User: How does a nanobody grip a surface where greasy helical side chains lie between charges of opposite sign? The target is the tRNA(fMet)-specific endonuclease VapC from Candidatus Venteria ishoeyi.

Target: MKYMLDTNTCIYLMKGKPACVREKMLSLHGQEFFLSSIVISELWFGVFKSQQVDKNILILKCFIEPFTELTYGDAANQVYGNIRAKLQKMGTPIGSLDMLIAAHALAESACLVSNNTKEFSRVEGLVLENWIV

Starting nanobody: QVQLVESGGGLVRPGGSLRLSCAASGSISLFPFTGWYRQAPGKQRELVARIRSSGSTDYADSVKGRFTISRDNAKNAVYLQMNSLKPEDTAVYYCNAEWYGYDEEDYWGQGTQVTVSS

Predicted complex (target, then binder):
């Protein structure tokens, strides 16, 4: 299965808390794990906002290295337009960055890993898993 | 959690070769660093070889040119090919996986004995 991680899931993995998130990911042998360029940008924001920038640069580079980065491209652009129009018609908006991440996961046919299931469940056709138990 | 199990140790004559294997119970490909350390009797544990998730490698000076580390993500395993073995390479060899996060957690195997003697 192809997994795409949202920003908060990455933060949980880097903190090791809650432990069930890292335990779940490490138990998934032979699966593919992807990071959207959108998520990577958000993680870099977290580094430069932090109290220990130099240390956190090193941590983030090491964290990202085992994953495959997926660039937000034209396929995701088209999916974004479609889901935003649908959500607007239904009067059920989601956060702007979450919408980009959802569109990217859909365009890549990936399972999105997130604990924000209330918002992401509004996106038609999005395969969603929550690793927090 | 993740368990590391070493194999391939044994007794070998000087100049011989051995291949160490480390099998992981969890997904070893997600660790930024995996590698091998060794500890001879009465000495401190020392780095032998380390491989990054990117594939780049780092070796102790005493083993450069003789030892080769590799990783097979499909088999979830790390290997150490040891050539031109010397009596000084006699030690317990430990597999290690390093998680680089805010908590900096390490995983260690139980070790496998390598003895190089005539």
């Amino acid at each position: 299965m192809k997994y795409m991680l949202d920003t908060n899931t990455c933060i949980y993995l880097m903190k090791g808390k809650p432990a069930c998130v890292r335990e779940k990911m490490l138990s998934l042998h032979g699966q593919e794990f992807f990071l959207s360029s959108i998520v990577i940008s958000e993680l870099w924001f977290g580094v430069f906002k932090s109290q220990q920038v130099d240390k956190n640069i090193l941590i983030l580079k090491c964290f990202i290295e085992p994953f495959t980065e997926l660039t937000y491209g034209d396929a995701a652009n088209q999916v974004y337009g479609n889901i935003r129009a649908k959500l607007q018609k239904m009067g059920t908006p989601i956060g702007s960055l979450d919408m980009l991440i959802a569109a990217h996961a859909l365009a890549e046919s990936a399972c999105l890993v997130s604990n924000n299931t209330k918002e992401f469940s509004r996106v038609e056709g999005l395969v969603l898993e929550n690793w927090i138990v | 959690q993740v368990q590391l199990v070493e194999s391939g140790g044994g007794l070998v004559r000087p100049g011989g070769s051995l291949r160490l294997s480390c099998a992981a119970s969890g997904s070893i490909s997600l660790f930024p660093f995996t590698g091998w350390y060794r500890q001879a009797p009465g000495k401190q544990r020392e780095l032998v070889a380390r491989i990054r998730s990117s594939g780049s490698t780092d070796y102790a000076d005493s083993v450069k040119g003789r030892f080769t580390i590799s990783r097979d993500n499909a088999k979830n395993a790390v290997y150490l090919q040891m050539n031109s073995l010397k009596p000084e390479d006699t030690a317990v060899y430990y597999c290690n996986a390093e998680w680089y996060g805010y908590d900096e957690e390490d995983y260690w195997g139980q070790g496998t004995q390598v003895t190089v003697s005539s």

Model: All structures and binding outcomes here are computed rather than measured. Numbering runs sequentially along each chain, without an antibody scheme. Initially, the binder's CDR1 loop covers target Met25 and Leu26, CDR2 meets target Glu65, and CDR3 reaches target Met14, Arg22 and Phe63.

User: Would the nanobody bind better or worse after p.Arg52Tyr?

Model: Worse, by prediction. In CDR2, Arg52 forms a salt bridge with target Glu65, which neutral tyrosine cannot do. That may explain the loss, but the variant cannot be placed reliably on the target.

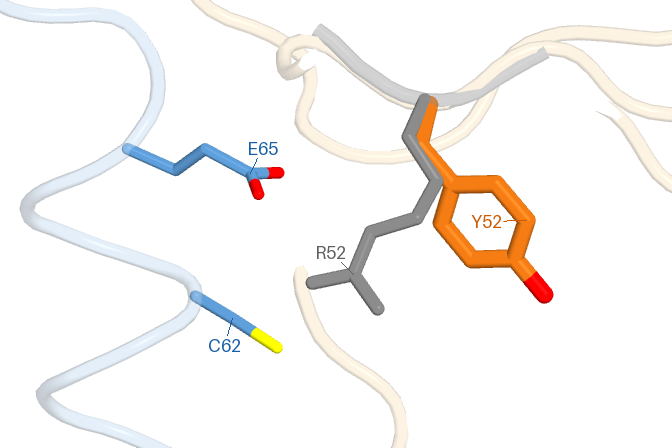
p.Arg52Tyr overlaid on the earlier pose, with the old side chain gray, the new orange, and target Cys62 and Glu65 blue. Dashes in these pictures mark polar contacts in a single prediction; the description keeps to bonds found in a majority of the models.

User: What's p.Pro32Val + p.Thr57Ile + p.Trp99Phe + p.Glu105Tyr likely to do to binding?

Model: Enhance it, the predictions say, so this becomes the current lead. In CDR3, Phe99 keeps tryptophan's contacts with target Arg22, Met25 and Phe63 and adds Leu13, while Tyr105 trades a salt bridge to target Arg22 for packing. Binder Val32 only grazes target Cys62, where proline rested, and binder position 57 has no stable contact either way. No single mutation can take the credit.

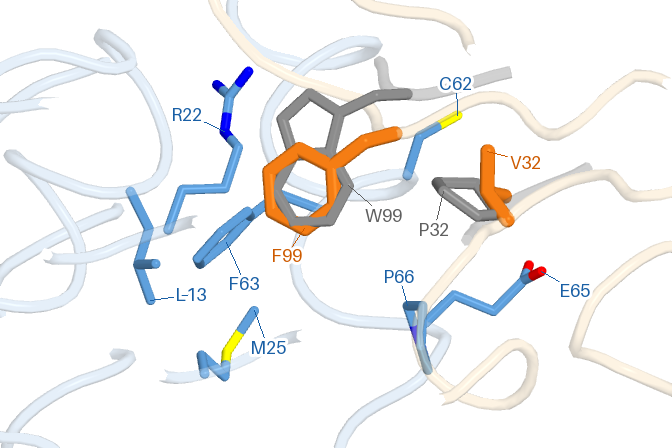
p.Trp99Phe and p.Pro32Val near target Leu13, Met25, Cys62 and Phe63.

User: Is p.Arg52Lys + p.Tyr100Ala + p.Tyr102Ala + p.Tyr105Asp an upgrade or a downgrade?

Model: A predicted downgrade. Binder Lys52 loses target Glu65, and in CDR3, Ala102 gives up most of the packing against target Met14, Lys15 and Ile59. These losses seem to dominate, although binder Ala100 still meets target Cys62 and binder Asp105 pairs with target Arg22.

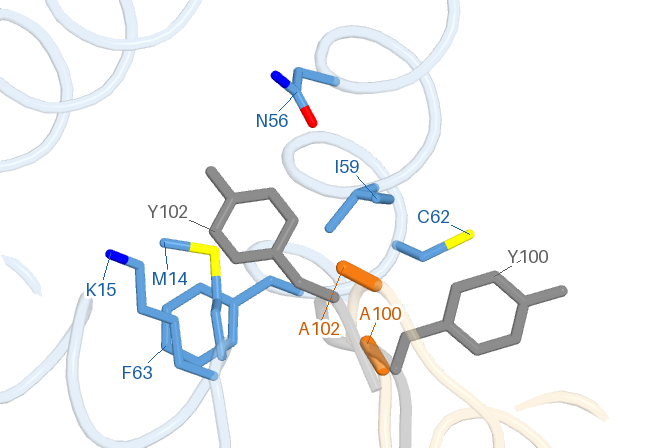
p.Tyr102Ala and p.Tyr100Ala near target Met14, Lys15, Ile59 and Cys62.

User: True or false: p.Phe99Tyr would cost some binding.

Model: True, as modelled. The new hydroxyl hydrogen-bonds to the backbone of target Leu13, but the ring stops packing against target Leu13, Met25 and Phe63, keeping only Arg22. This hydrophobic patch probably accommodates a polar group poorly.

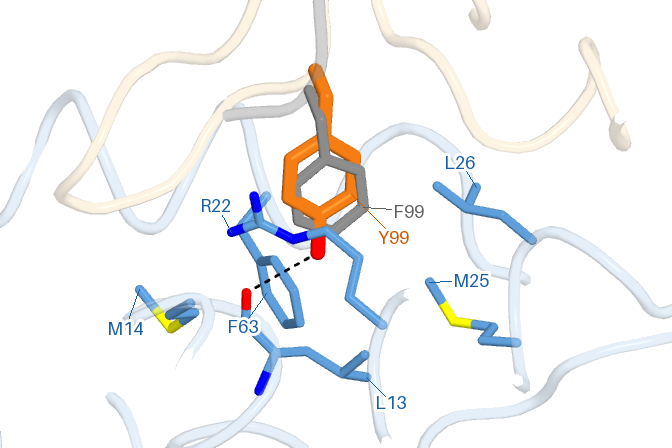
p.Phe99Tyr among target Leu13, Arg22, Met25 and Phe63.

User: How does p.Phe99Pro affect the thermodynamic favorability of binding?

Model: It is predicted to go down. Proline merely brushes target Ile59, and the nanobody adopts a different pose, suggesting that the lost ring anchors CDR3.

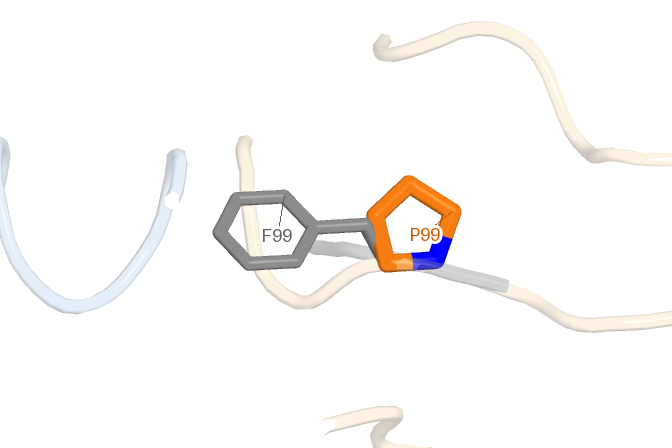
p.Phe99Pro, with the old binder overlaid on the new pose and no target residue near enough to draw.

User: Does p.Tyr105Glu improve complementarity at the interface?

Model: No, predicted binding is about unchanged, and Tyr105 stays. Glutamate gives up the packing against target Arg22 and finds no lasting partner, so that contact seems dispensable.

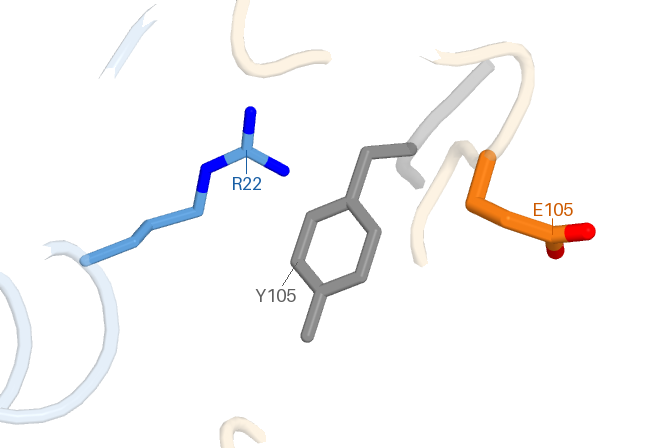
p.Tyr105Glu beside target Arg22.

User: Would binding be better or worse after p.Val32Leu?

Model: Better, by prediction, making this the current lead. In CDR1, valine only skims target Cys62, Glu65 and Pro66, whereas leucine settles against the first two. Its extra reach probably fills a gap, outweighing a lost hydrogen bond between framework Asn76 and target His29.

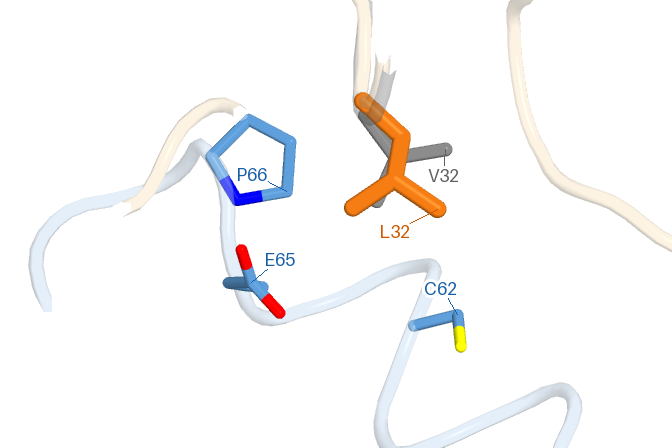
p.Val32Leu near target Cys62, Glu65 and Pro66.

User: What's p.Gly26Asn likely to do to binding?

Model: It is expected to diminish it. Where this CDR1 glycine hardly reaches target Leu26, asparagine packs against that residue and hydrogen-bonds to its backbone. However, binder Phe99 loses target Leu26, and binder Asp103 loses its salt bridge to target Arg22. The local gain may come at CDR3's expense.

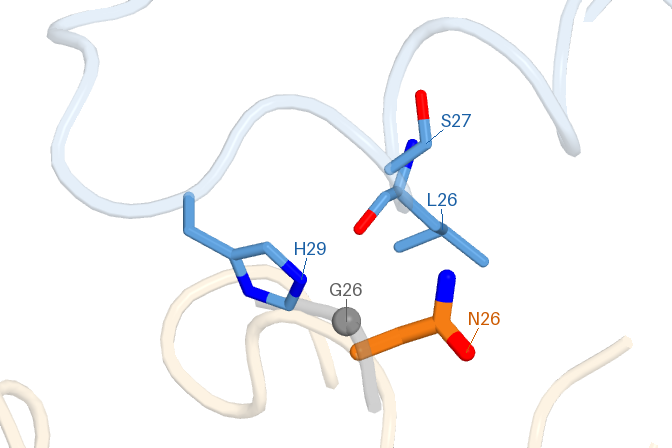
p.Gly26Asn beside target Leu26, Ser27 and His29.

User: Is the p.Tyr102Gln variant an upgrade or a downgrade?

Model: A downgrade in computed binding. Glutamine keeps the backbone hydrogen bond to target Met14 and the packing against target Met14, Lys15 and Ile59. Elsewhere, binder Tyr107 gains a hydrogen bond to target Arg22, while binder Phe99 loses target Phe63. A flexible polar chain may support the loop less well than a ring.

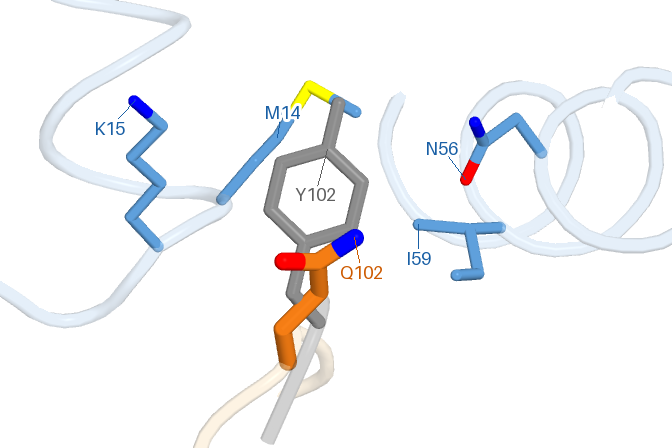
p.Tyr102Gln near target Met14, Lys15 and Ile59.

User: True or false: p.Tyr100Phe would weaken binding.

Model: False; predicted binding is retained, and Tyr100 stays. Either ring lies against target Ile59 and Cys62, so the hydroxyl at this CDR3 position appears to add little.

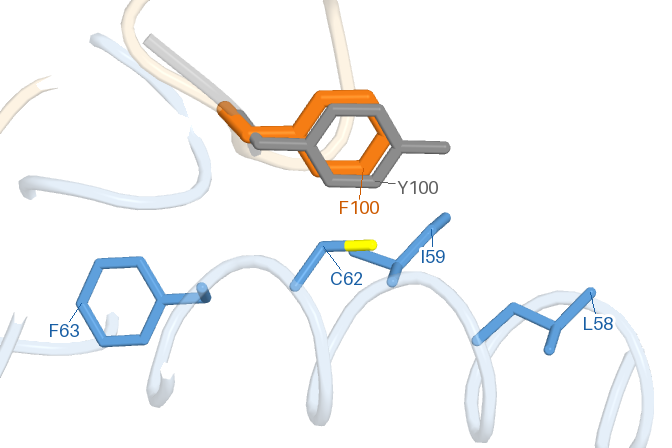
p.Tyr100Phe near target Ile59 and Cys62.

User: How is the favorability of binding affected by p.Asp106His?

Model: It goes up in the prediction, and His106 joins the current lead. Neither residue at this CDR3 position holds a target contact. Neighboring Tyr107 gains a hydrogen bond to target Arg22 and packing against target Glu23, while binder Asp103 loses its salt bridge to that arginine. The benefit is probably indirect.

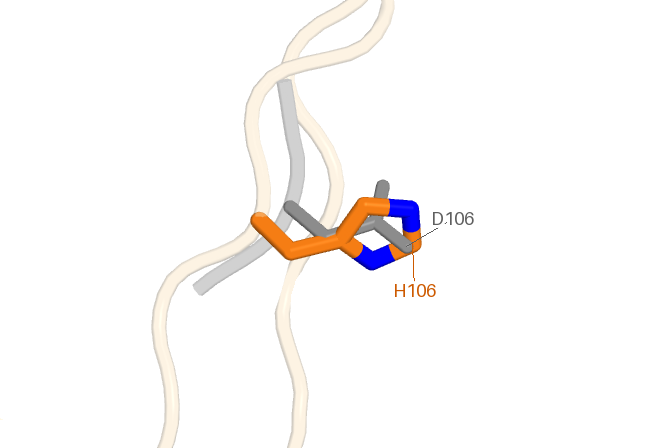
p.Asp106His, with no target residue near enough to draw.

User: Does p.Gly26Arg + p.Ser27Asn + p.Arg52Lys + p.Tyr107Phe improve complementarity?

Model: No, predicted binding worsens greatly. Binder Phe107 loses tyrosine's hydrogen bonds to target Arg22 and Glu23, along with its packing. Binder Arg26 leans on target Leu26 and Ser27, while binder Asn27 keeps the backbone bond to target Leu26, and binder Lys52 the salt bridge to target Glu65. The missing hydroxyl is a plausible cause, though it is not tested alone, and contacts gained elsewhere do not compensate.

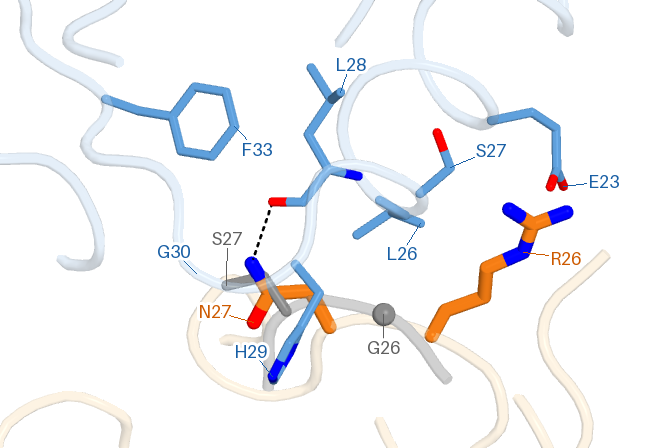
p.Ser27Asn and p.Gly26Arg near target Leu26, Ser27 and His29.

User: Would the nanobody bind better or worse after p.Glu104Val?

Model: Better, as modelled, so Val104 enters the current lead. Neither side chain at this CDR3 position steadily engages the target. Binder Leu32 gains packing with target Pro66 and binder Tyr105 with target Gly16, while binder Tyr100 loses target Ile59. The loop may settle differently, but the contacts give no direct explanation.

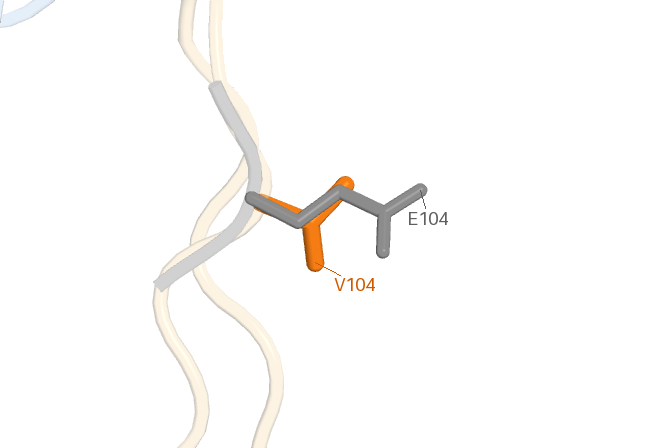
p.Glu104Val, with no target residue close enough to show.

User: What's p.Tyr102Gly likely to do?

Model: Diminish binding, according to the prediction. The backbone bond to target Met14 survives, but packing against target Met14, Lys15 and Ile59 disappears. A new hydrogen bond from binder Ser27 to the backbone of target Leu28 apparently cannot make up for it.

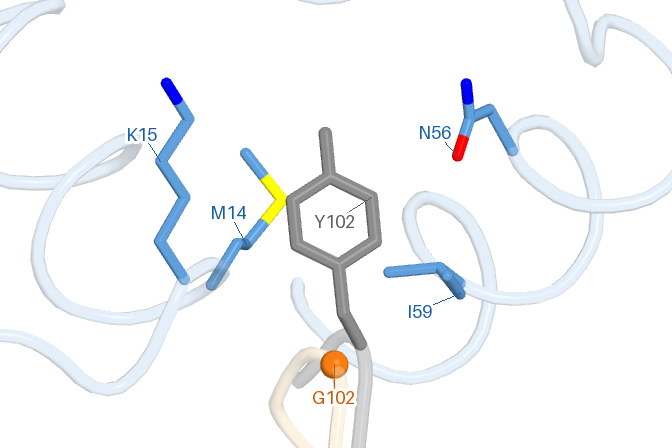
p.Tyr102Gly near target Met14, Lys15 and Ile59.

User: Is p.Tyr102Phe an upgrade or a downgrade?

Model: Neither; it is a predicted sideways move, and Tyr102 stays. Phenylalanine preserves both the backbone bond and the packing. Together with glutamine and glycine, this suggests that the aromatic ring matters and its hydroxyl is optional.

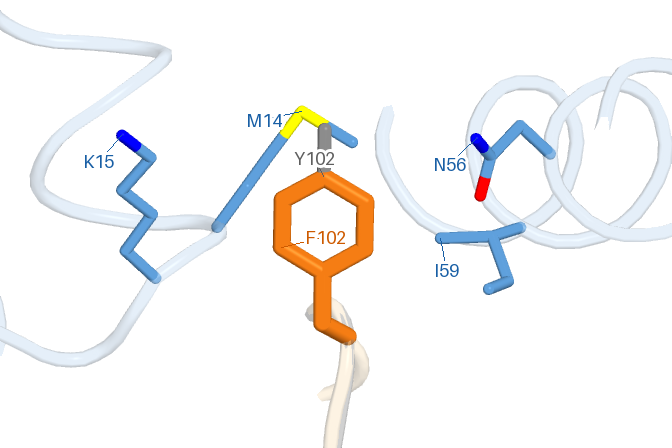
p.Tyr102Phe near target Met14, Lys15 and Ile59.

User: True or false: p.Leu32Ala would cost some binding.

Model: True, computed binding falls. Alanine loses target Cys62 and Glu65 and scarcely reaches Pro66, while binder Phe99 slips off target Phe63. As with valine, the side chain seems too short.

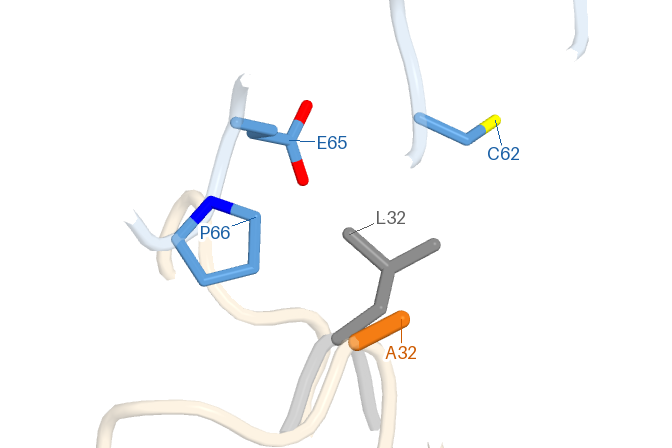
p.Leu32Ala near target Cys62, Glu65 and Pro66.

User: What happens to the favorability of binding with p.Gly26Asp + p.Ser27Leu + p.Arg52Glu + p.Ser54Ala?

Model: It is predicted to drop sharply. Binder Glu52 puts a negative charge beside target Glu65, replacing the salt bridge, and binder Phe99 loses target Leu13 and Leu26. Binder Asp26, Leu27 and Ala54 all gain packing, so repulsion is the likeliest cause, though the mutations' effects cannot be separated.

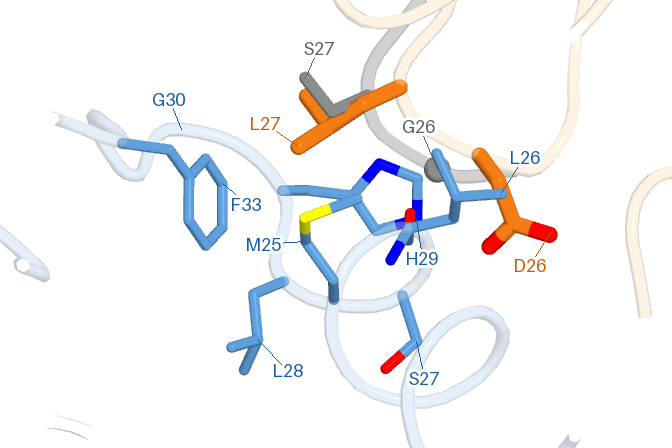
p.Ser27Leu and p.Gly26Asp near target Leu26, Leu28, His29 and Phe33.

User: Which design comes out best overall?

Model: The one carrying p.Pro32Leu + p.Thr57Ile + p.Trp99Phe + p.Glu104Val + p.Glu105Tyr + p.Asp106His. It is predicted to bind far better than the starting nanobody, with a confidently modelled interface.

Final nanobody: QVQLVESGGGLVRPGGSLRLSCAASGSISLFLFTGWYRQAPGKQRELVARIRSSGSIDYADSVKGRFTISRDNAKNAVYLQMNSLKPEDTAVYYCNAEFYGYDVYHYWGQGTQVTVSS

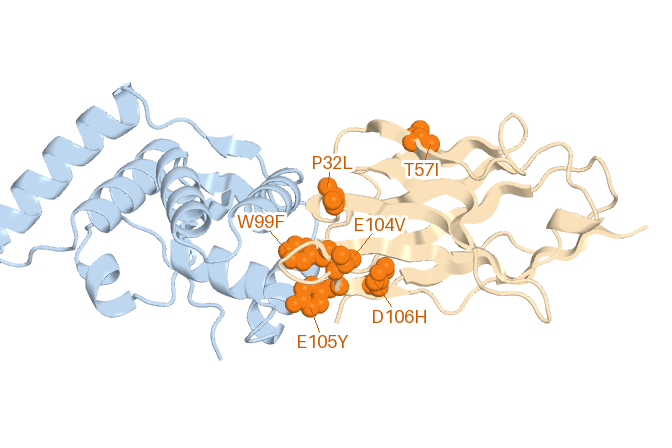
The final complex, with the target pale blue, the binder pale orange and the changed side chains as orange spheres.

User: What does this target want from a binder?

Model: The predictions favor phenylalanine at binder position 99, against target Leu13, Met25 and Phe63, and leucine at 32, reaching target Cys62, Glu65 and Pro66. They favor an aromatic ring at binder position 102, over target Met14, Lys15 and Ile59, and arginine at 52, facing target Glu65. Tyrosine and phenylalanine serve equally at binder positions 100 and 102, whereas Tyr107 may need its hydroxyl for target Arg22 and Glu23. Binder Val104 and His106 are preferred to the original acids, apparently indirectly.

In the binder, the predictions argue against tyrosine or proline at 99, short side chains at 32, and losing the ring at 102. They also disfavor tyrosine and probably an acid at 52, and replacing Gly26, even with a residue that adds contacts.